Target, a YwbE family protein: MTTEKITAIITHLKTKGLVMDGTKRKDIKSGQSVAIVLKQDQQSGLLTDGIVRDILTKSPSHPHGIKVRLMSGEVGRVKETY

Starting nanobody, numbered sequentially: AVQLQASGGGFVQPGGSLRLSCAASGFTDIFSQIGWFRQAPGKEREFVSYIRLIVDRPYYADSVKGRFTISRDNSKNTVYLQMNSLRAEDTATYYCAKYNRYVFSGESIYELYWGQGTQVTVSS

Predicted starting complex, target first:
């Protein structure tokens, strides 16, 4: 998927209110595009974009975001879902 | 080439306001986080605020929440920081920065670009 196509999809989702904050487990699935905050980036607040492999939080929700592992191996809490 | 040009710094009394601008050019990726860091003399550079270009979503350091507002003008590719209720502790050189980190399908990107700083001085 090209960068231009990704931009168009995300703009469409934002317009329709489909970009979510990642605090509810039901809104996150393996294979989904997300932005997570890594432990090392908590002070800077910078996000890492990637694809969910595993959903690590067992509870239905978490106020700081559902914890996931990306396909690339990074672990962090979801701040944006796409 | 990525170019980040910051402007709008100055001298202001405590409780005053300033608006910083960052004109950004030279990139096409959508996973940029563009915003502001600041550095006071003798201190390390610290995060202030950025906007996620992909979803147009602002983020703030706790120290500035409720006082600073970041925004973007897509037509001019410019990011603004409205700074209200300024305090002496906000005195610093403010730097515009572009930061990317993403990992998709075997692709891993990490980039950090800095603009030149603009001085903000809050003095009674």

All structures and binding changes were computed by a predictive model rather than measured.

## Trial 1

For the F31N+D56N+V103Q variant, the predicted strength of binding shrank relative to the starting design, which remained the incumbent. No reliable pose emerged. Binder F31 had rested against target I6 and D49, and binder V103 against target S72, so polar replacements may have weakened both patches. Binder D56 had only grazed target K14.

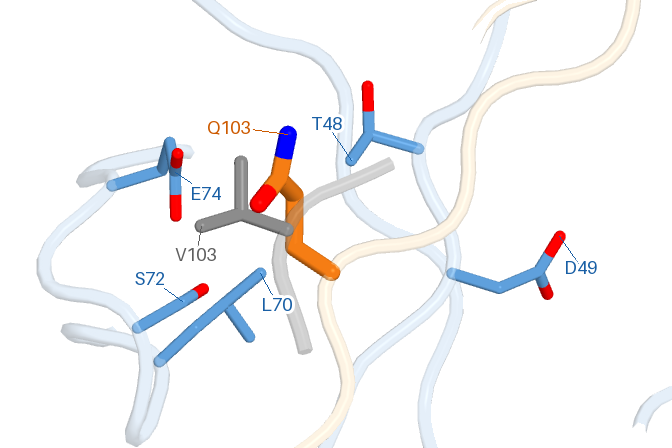
V103Q is shown with the old side chain in gray, the new one in orange, and target residues including D49, S72 and E74 in blue. Only one of the repeated predictions is pictured each time, with dashes for its possible hydrogen bonds; the text follows the consensus of the predictions, so the two can differ.

## Trial 2

The I30G+V55T+R101H variant's affinity was estimated to be higher than the incumbent's, and all three mutations were kept. In CDR2, T55 retained valine's contact with target V19 and gained a hydrogen bond to target E80, while losing those contacts made with target K14 and Y82. In CDR3, H101 preserved the backbone pairing with target D49 and added a hydrogen bond to target T48. The new bonds plausibly outweighed the loss of binder I30's packing against target I6 and T7.

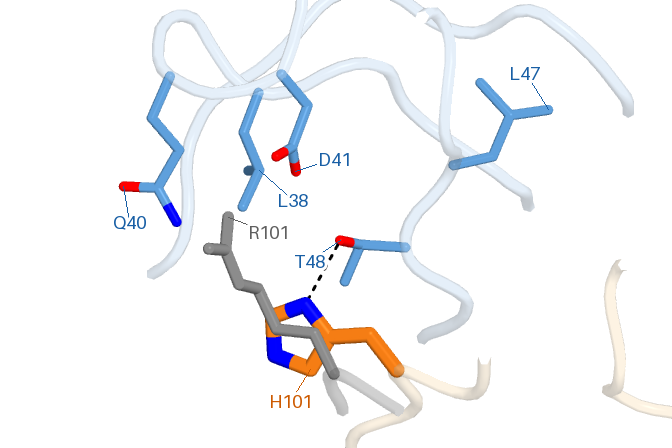
R101H is shown with target D41, L47 and T48.

## Trial 3

Computationally, the binder carrying D29Q+R52Y+Y99L bound unfavorably compared with the incumbent. It adopted a different pose. Binder R52 had formed salt bridges with target D49 and E80, whereas the neutral tyrosine hydrogen-bonded to target S33 and D49, suggesting that the lost charge mattered. Binder position 99 also left target L46, while position 29 stayed peripheral.

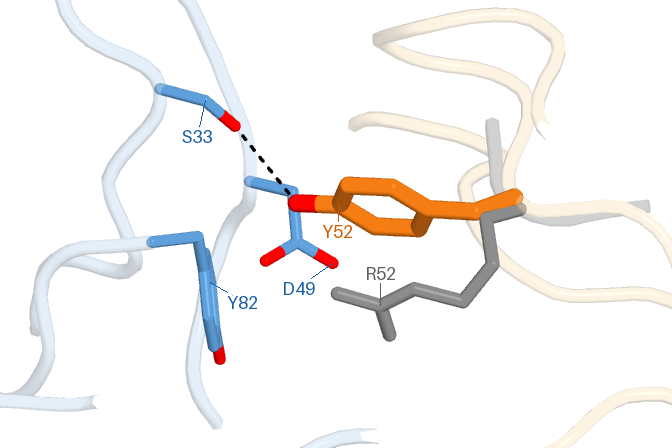
R52Y is shown with target S33, D49 and Y82, with the old binder laid onto the new pose.

## Trial 4

With D29L+F31V+H101Y, predicted binding weakened sharply, and no dependable pose was found. Binder F31 had nestled among target I6, I9, I10, D49 and Y82, a largely hydrophobic site that valine was probably too small to fill. Binder H101's hydrogen bond to target T48 may also have been disrupted.

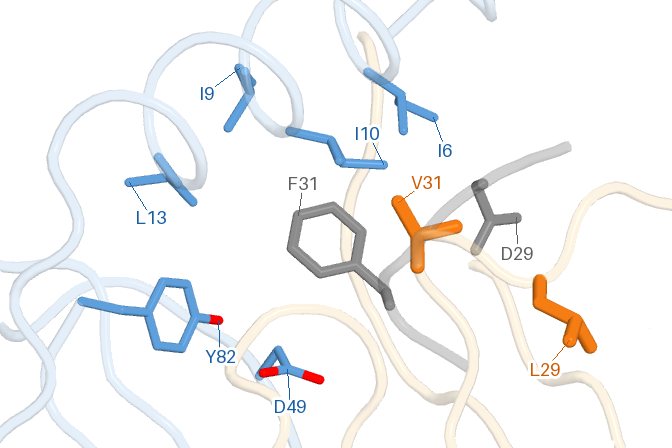
F31V and D29L are overlaid on the earlier pose beside target I6, I9, I10 and Y82.

## Trial 5

The affinity of D29F+F31Y+Q33F+E107L was estimated to be far below the incumbent's, and the complex could not be modelled reliably. Binder Q33 and E107 had hydrogen-bonded to the backbone of target L47 and M1, respectively, which their nonpolar replacements could not do. The added hydroxyl at binder position 31 may also have suited its hydrophobic surroundings poorly.

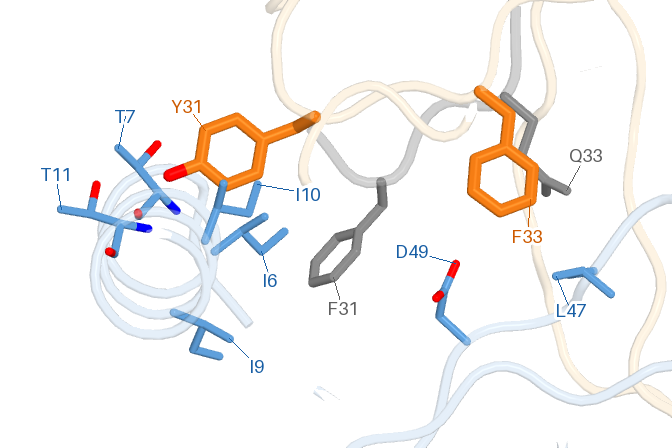
F31Y and Q33F are overlaid on the earlier pose beside target I6, I10, L47 and D49.

## Trial 6

The binder carrying F31L+R57E+Y102D+F104T was computed to bind much less favorably than the incumbent, with no trustworthy pose. Three binder aromatics that had contacted target D49 were removed together. The new carboxylates also occupied positions that had touched target E80 and D49, where like charges would probably repel.

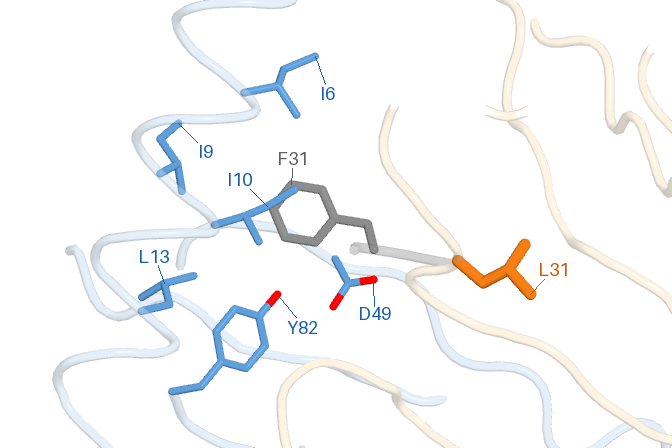
F31L is overlaid on the earlier pose beside target I6, I9, I10 and Y82.

## Trial 7

For G30I+Y102V+E111D, predicted binding strength grew, and the variant became the incumbent. The restored binder I30 lay against target I10, and binder V103 gained contact with target T48. Binder V102 gave up most of tyrosine's packing against target I6 and D49, while position 111 made no stable contact before or after. The added hydrophobic contact may have helped, but no mutation was isolated.

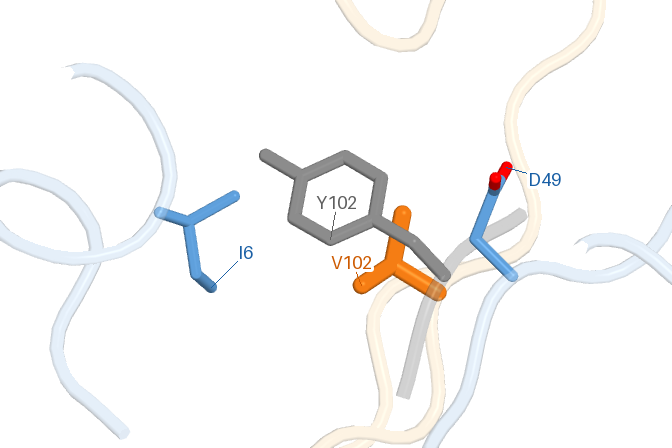
Y102V is shown with target I6 and D49.

## Trial 8

The T55F+D56W+V103N variant's estimated affinity was far lower than the incumbent's. Binder F55 touched more residues than threonine had but lost the hydrogen bond to target E80. Binder N103 gained a hydrogen bond to target E74, yet lost one to target S72 along with packing against target T48. Binder W56 remained marginal. Broader contact apparently did not compensate for the specific interactions lost.

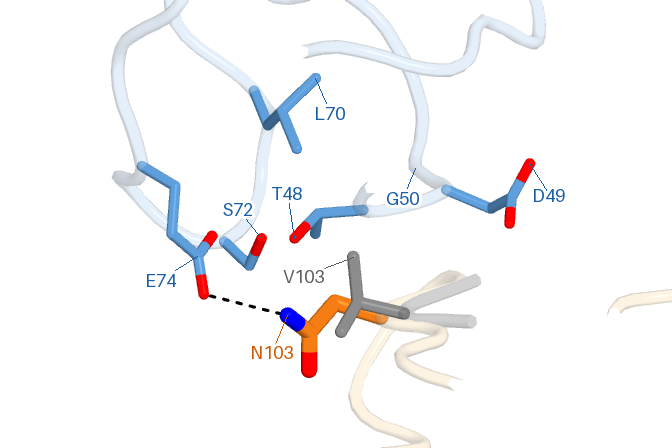
V103N is shown with target T48, D49, S72 and E74.

## Trial 9

Computationally, F31L+R52N+Y59A+F104W bound far less well than the incumbent and could not be placed with confidence. Binder R52 had bridged target D49 and E80, and binder Y59 had hydrogen-bonded to the latter. Short, neutral replacements probably left these acids without partners, although two aromatic packing positions changed at the same time.

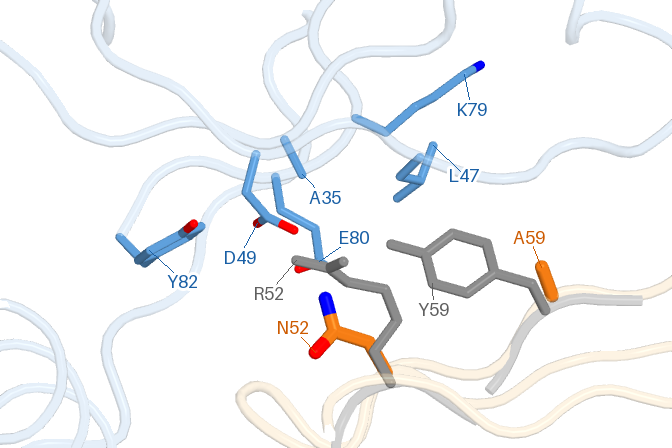
R52N and Y59A are overlaid on the earlier pose beside target L47, D49 and E80.

## Trial 10

With Y50H+R52S+Y99V+V102L, predicted binding fell steeply, leaving the pose uncertain. Serine could not reproduce the salt bridges of binder R52. Binder Y50 and Y99 had both leaned on target L46, and the former had hydrogen-bonded to the backbone of target G45, so smaller residues may have loosened the hold on this loop.

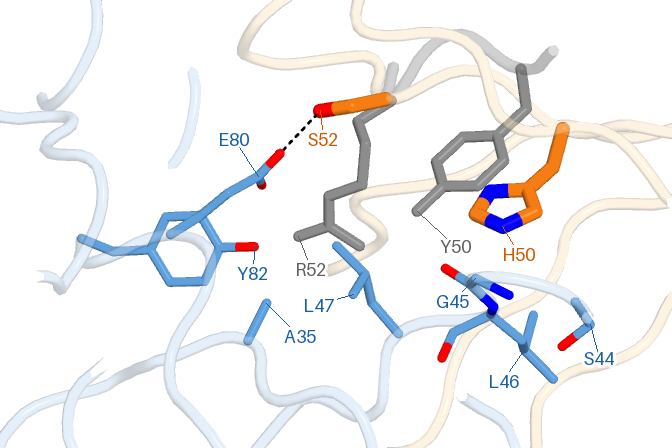
Y50H and R52S are shown with target G45, L46, L47 and E80.

## Trial 11

The I54L+N100S+V102Y variant's affinity was estimated to be close to that of the incumbent, which was retained. Binder L54 kept contact with target Y82 and exchanged target I10 for I9 and L13, a similarly hydrophobic surface. Binder Y102 pressed against target D49, binder V103 lost target T48, and binder S100 made no lasting contact. These exchanges appeared to balance.

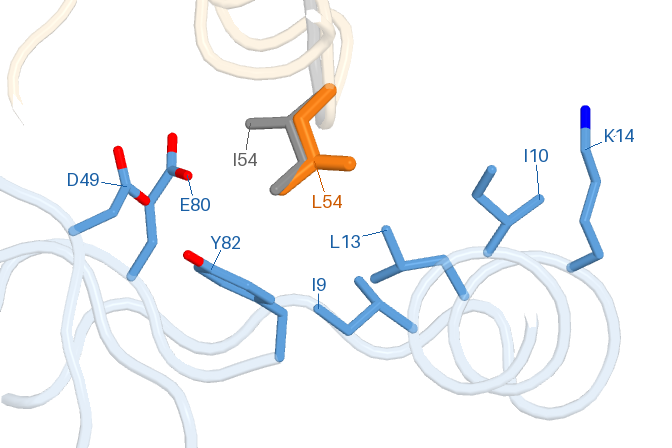
I54L is shown with target I9, I10, L13 and Y82.

## Trial 12

The binder carrying Q33W+T55Y+H101K+V103K was modelled as binding much less favorably than the incumbent, without a credible pose. All four original residues had made hydrogen bonds, with binder H101 and V103 both pairing with the backbone of target D49. Larger side chains may have disturbed this close fit, despite the acidic residues available to the lysines.

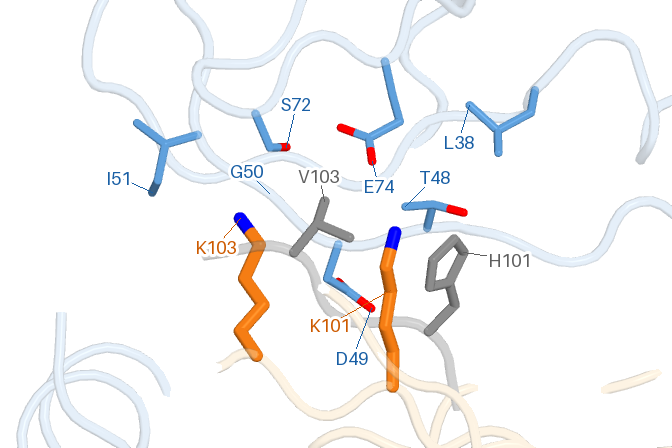
V103K and H101K are overlaid on the earlier pose beside target T48, D49 and E74.

## Trial 13

For I30Y+T55G+V102Y+S105L, the predicted strength of binding shrank greatly. Binder G55 lost the hydrogen bond to target E80 and most contact with target V19, and binder V103 lost target T48. These losses seemed to outweigh binder Y102's packing against target D49 and a new salt bridge from binder R57 to target E80. Binder Y30 still met target I10, and position 105 stayed peripheral.

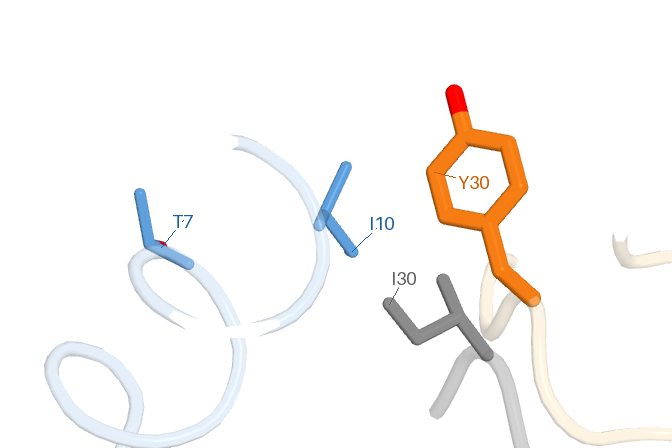
I30Y is shown with target T7 and I10.

## Trial 14

The affinity of I30G+T55V+V102Y was estimated to be lower than the incumbent's. Valine resembles threonine in shape but lacks its hydroxyl, and binder V55 kept contact with target V19 while losing the bond to target E80. Binder G30 gave up target I10. New contacts from binder Y102 to target M1 and D49 apparently did not make up the difference.

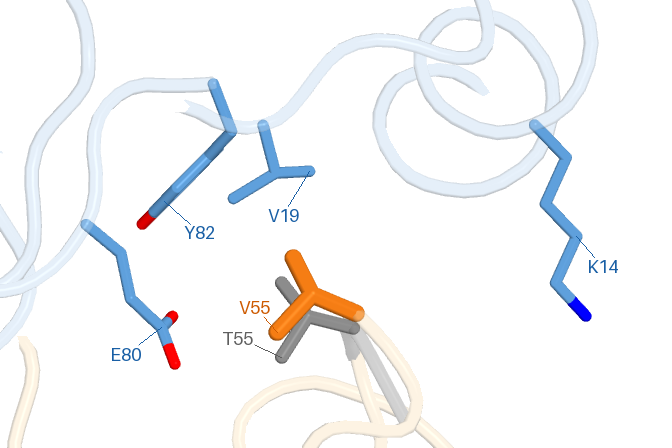
T55V is shown with target V19, E80 and Y82.

## Trial 15

Computationally, the binder carrying Y99H+N100S+V102Y+Y110R bound favorably compared with the incumbent and replaced it. Binder R110 formed a salt bridge with target D41, whereas tyrosine had made no stable contact, and binder Y102 hydrogen-bonded to target K5. Binder H99 loosened its contact with target L46, which binder S100 just brushed. Binder F31 shifted from target I6 to K5, A8 and I9.

Because N100S and V102Y had brought no net gain alongside I54L in trial 11, the salt bridge was a plausible contributor, though its effect could not be separated from the rest.

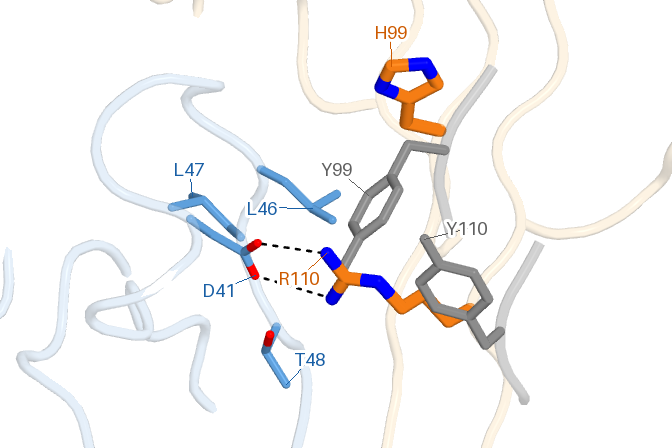
Y99H and Y110R are shown with target D41 and L46.

## Trial 16

With I54N+Y102W+V103K+R110S, predicted binding dropped far below the new incumbent's. The salt bridge to target D41 and the hydrogen bond to target K5 disappeared, binder N54 lost target H12 and Y82, and binder F31 slid back to target I6. Salt bridges from binder K103 to target E74 and from binder D56 to target K14 appeared insufficient to compensate.

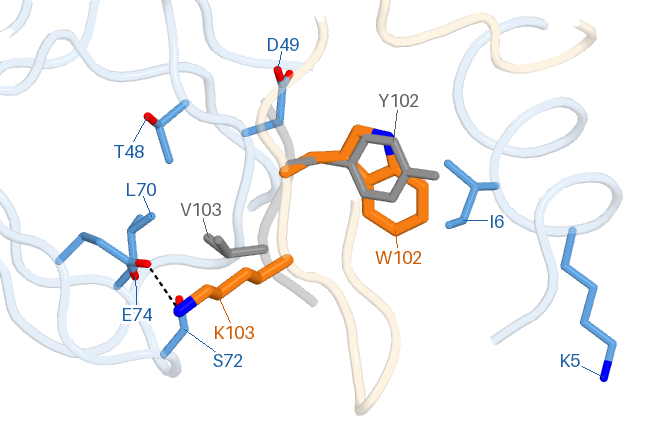
V103K and Y102W are shown with target K5, D49 and E74.

## Trial 17

The Y50F+L53P+G106Y variant's affinity was estimated to be much lower than the incumbent's, and no reliable pose emerged. The contacts explained little, since binder Y50 had only packed against target G45 and the other two positions had scarcely engaged. Introducing proline or removing glycine may have distorted the binder's loops.

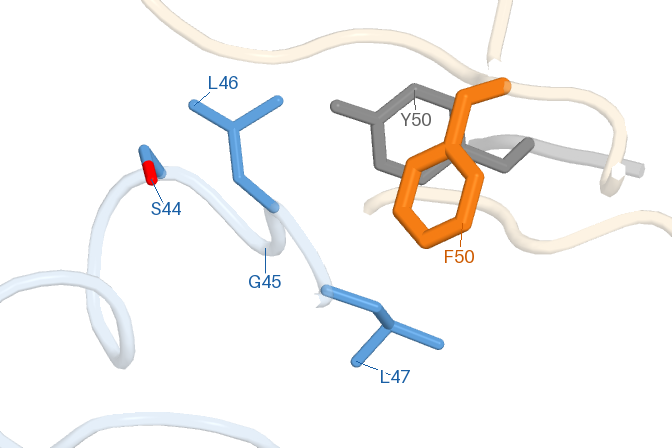
Y50F is shown with target S44, G45, L46 and L47.

## Trial 18

The binder carrying R52K+Y59L+R110Y was computed to bind far less favorably than the incumbent, in a shifted pose. Binder K52 bridged only target D49, whereas arginine's broader charged group had also reached target E80. Binder L59 lost the hydrogen bond to target E80, and binder Y110 lost the bridge to target D41. This thinning of the polar network probably accounted for the decline.

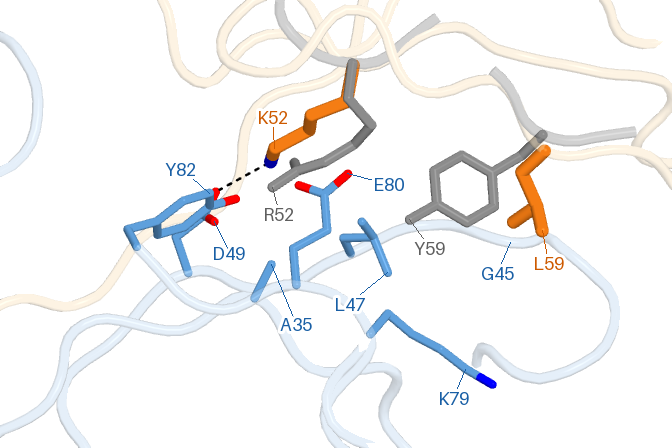
R52K and Y59L are shown with target G45, L47, D49 and E80.

## Trial 19

For I54L+H101R+R110Y, predicted binding strength fell sharply. Binder R101 took over the salt bridge to target D41 from position 110 but lacked histidine's hydrogen bond to target T48. Binder L54 lost target H12, and binder F31 lost target K5 and A8. Pairing with target D41 therefore seemed insufficient by itself.

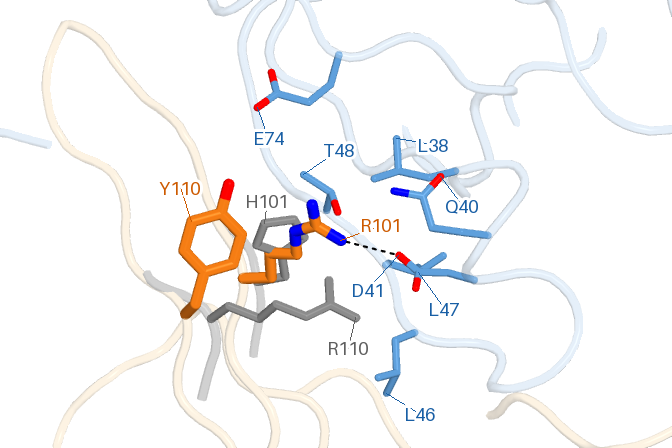
H101R and R110Y are shown with target D41, L46 and T48.

## Final design

The trial 15 variant was the best overall, with a confidently modelled interface and far stronger predicted binding than the start. Its net mutations were V55T+Y99H+N100S+R101H+Y110R+E111D, as positions 30 and 102 had reverted.

Final sequence: AVQLQASGGGFVQPGGSLRLSCAASGFTDIFSQIGWFRQAPGKEREFVSYIRLITDRPYYADSVKGRFTISRDNSKNTVYLQMNSLRAEDTATYYCAKHSHYVFSGESIRDLYWGQGTQVTVSS

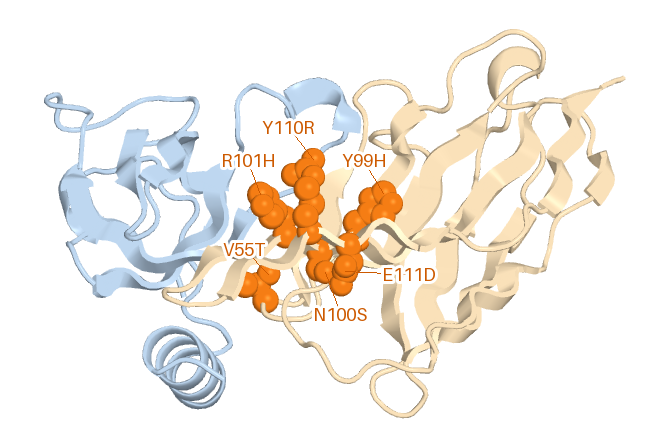
The final complex is shown with the target in pale blue, the binder in pale orange, and side chains differing from the start as orange spheres.

The predictions favored a binder that supplied well-placed partners for the target's acids, although every positional preference was inferred from combined mutations. Arginine at binder position 52 spanned target D49 and E80, hydroxyl-bearing binder T55 and Y59 also engaged target E80, and arginine at position 110 reached target D41. Binder H101 and V103 paired with the backbone of target D49, with histidine also bonding to target T48, while the amide of binder Q33 held the backbone of target G45 and L47.

Around this polar core, the predictions favored aromatic binder F31, Y102 and F104 against the target's N-terminal helix and D49, and an aliphatic residue at position 54 against target Y82. They disfavored variants that replaced binder F31, R52 or T55, put bulky aromatics at position 33 or polar residues at position 103, or placed negative charge beside target D49 and E80.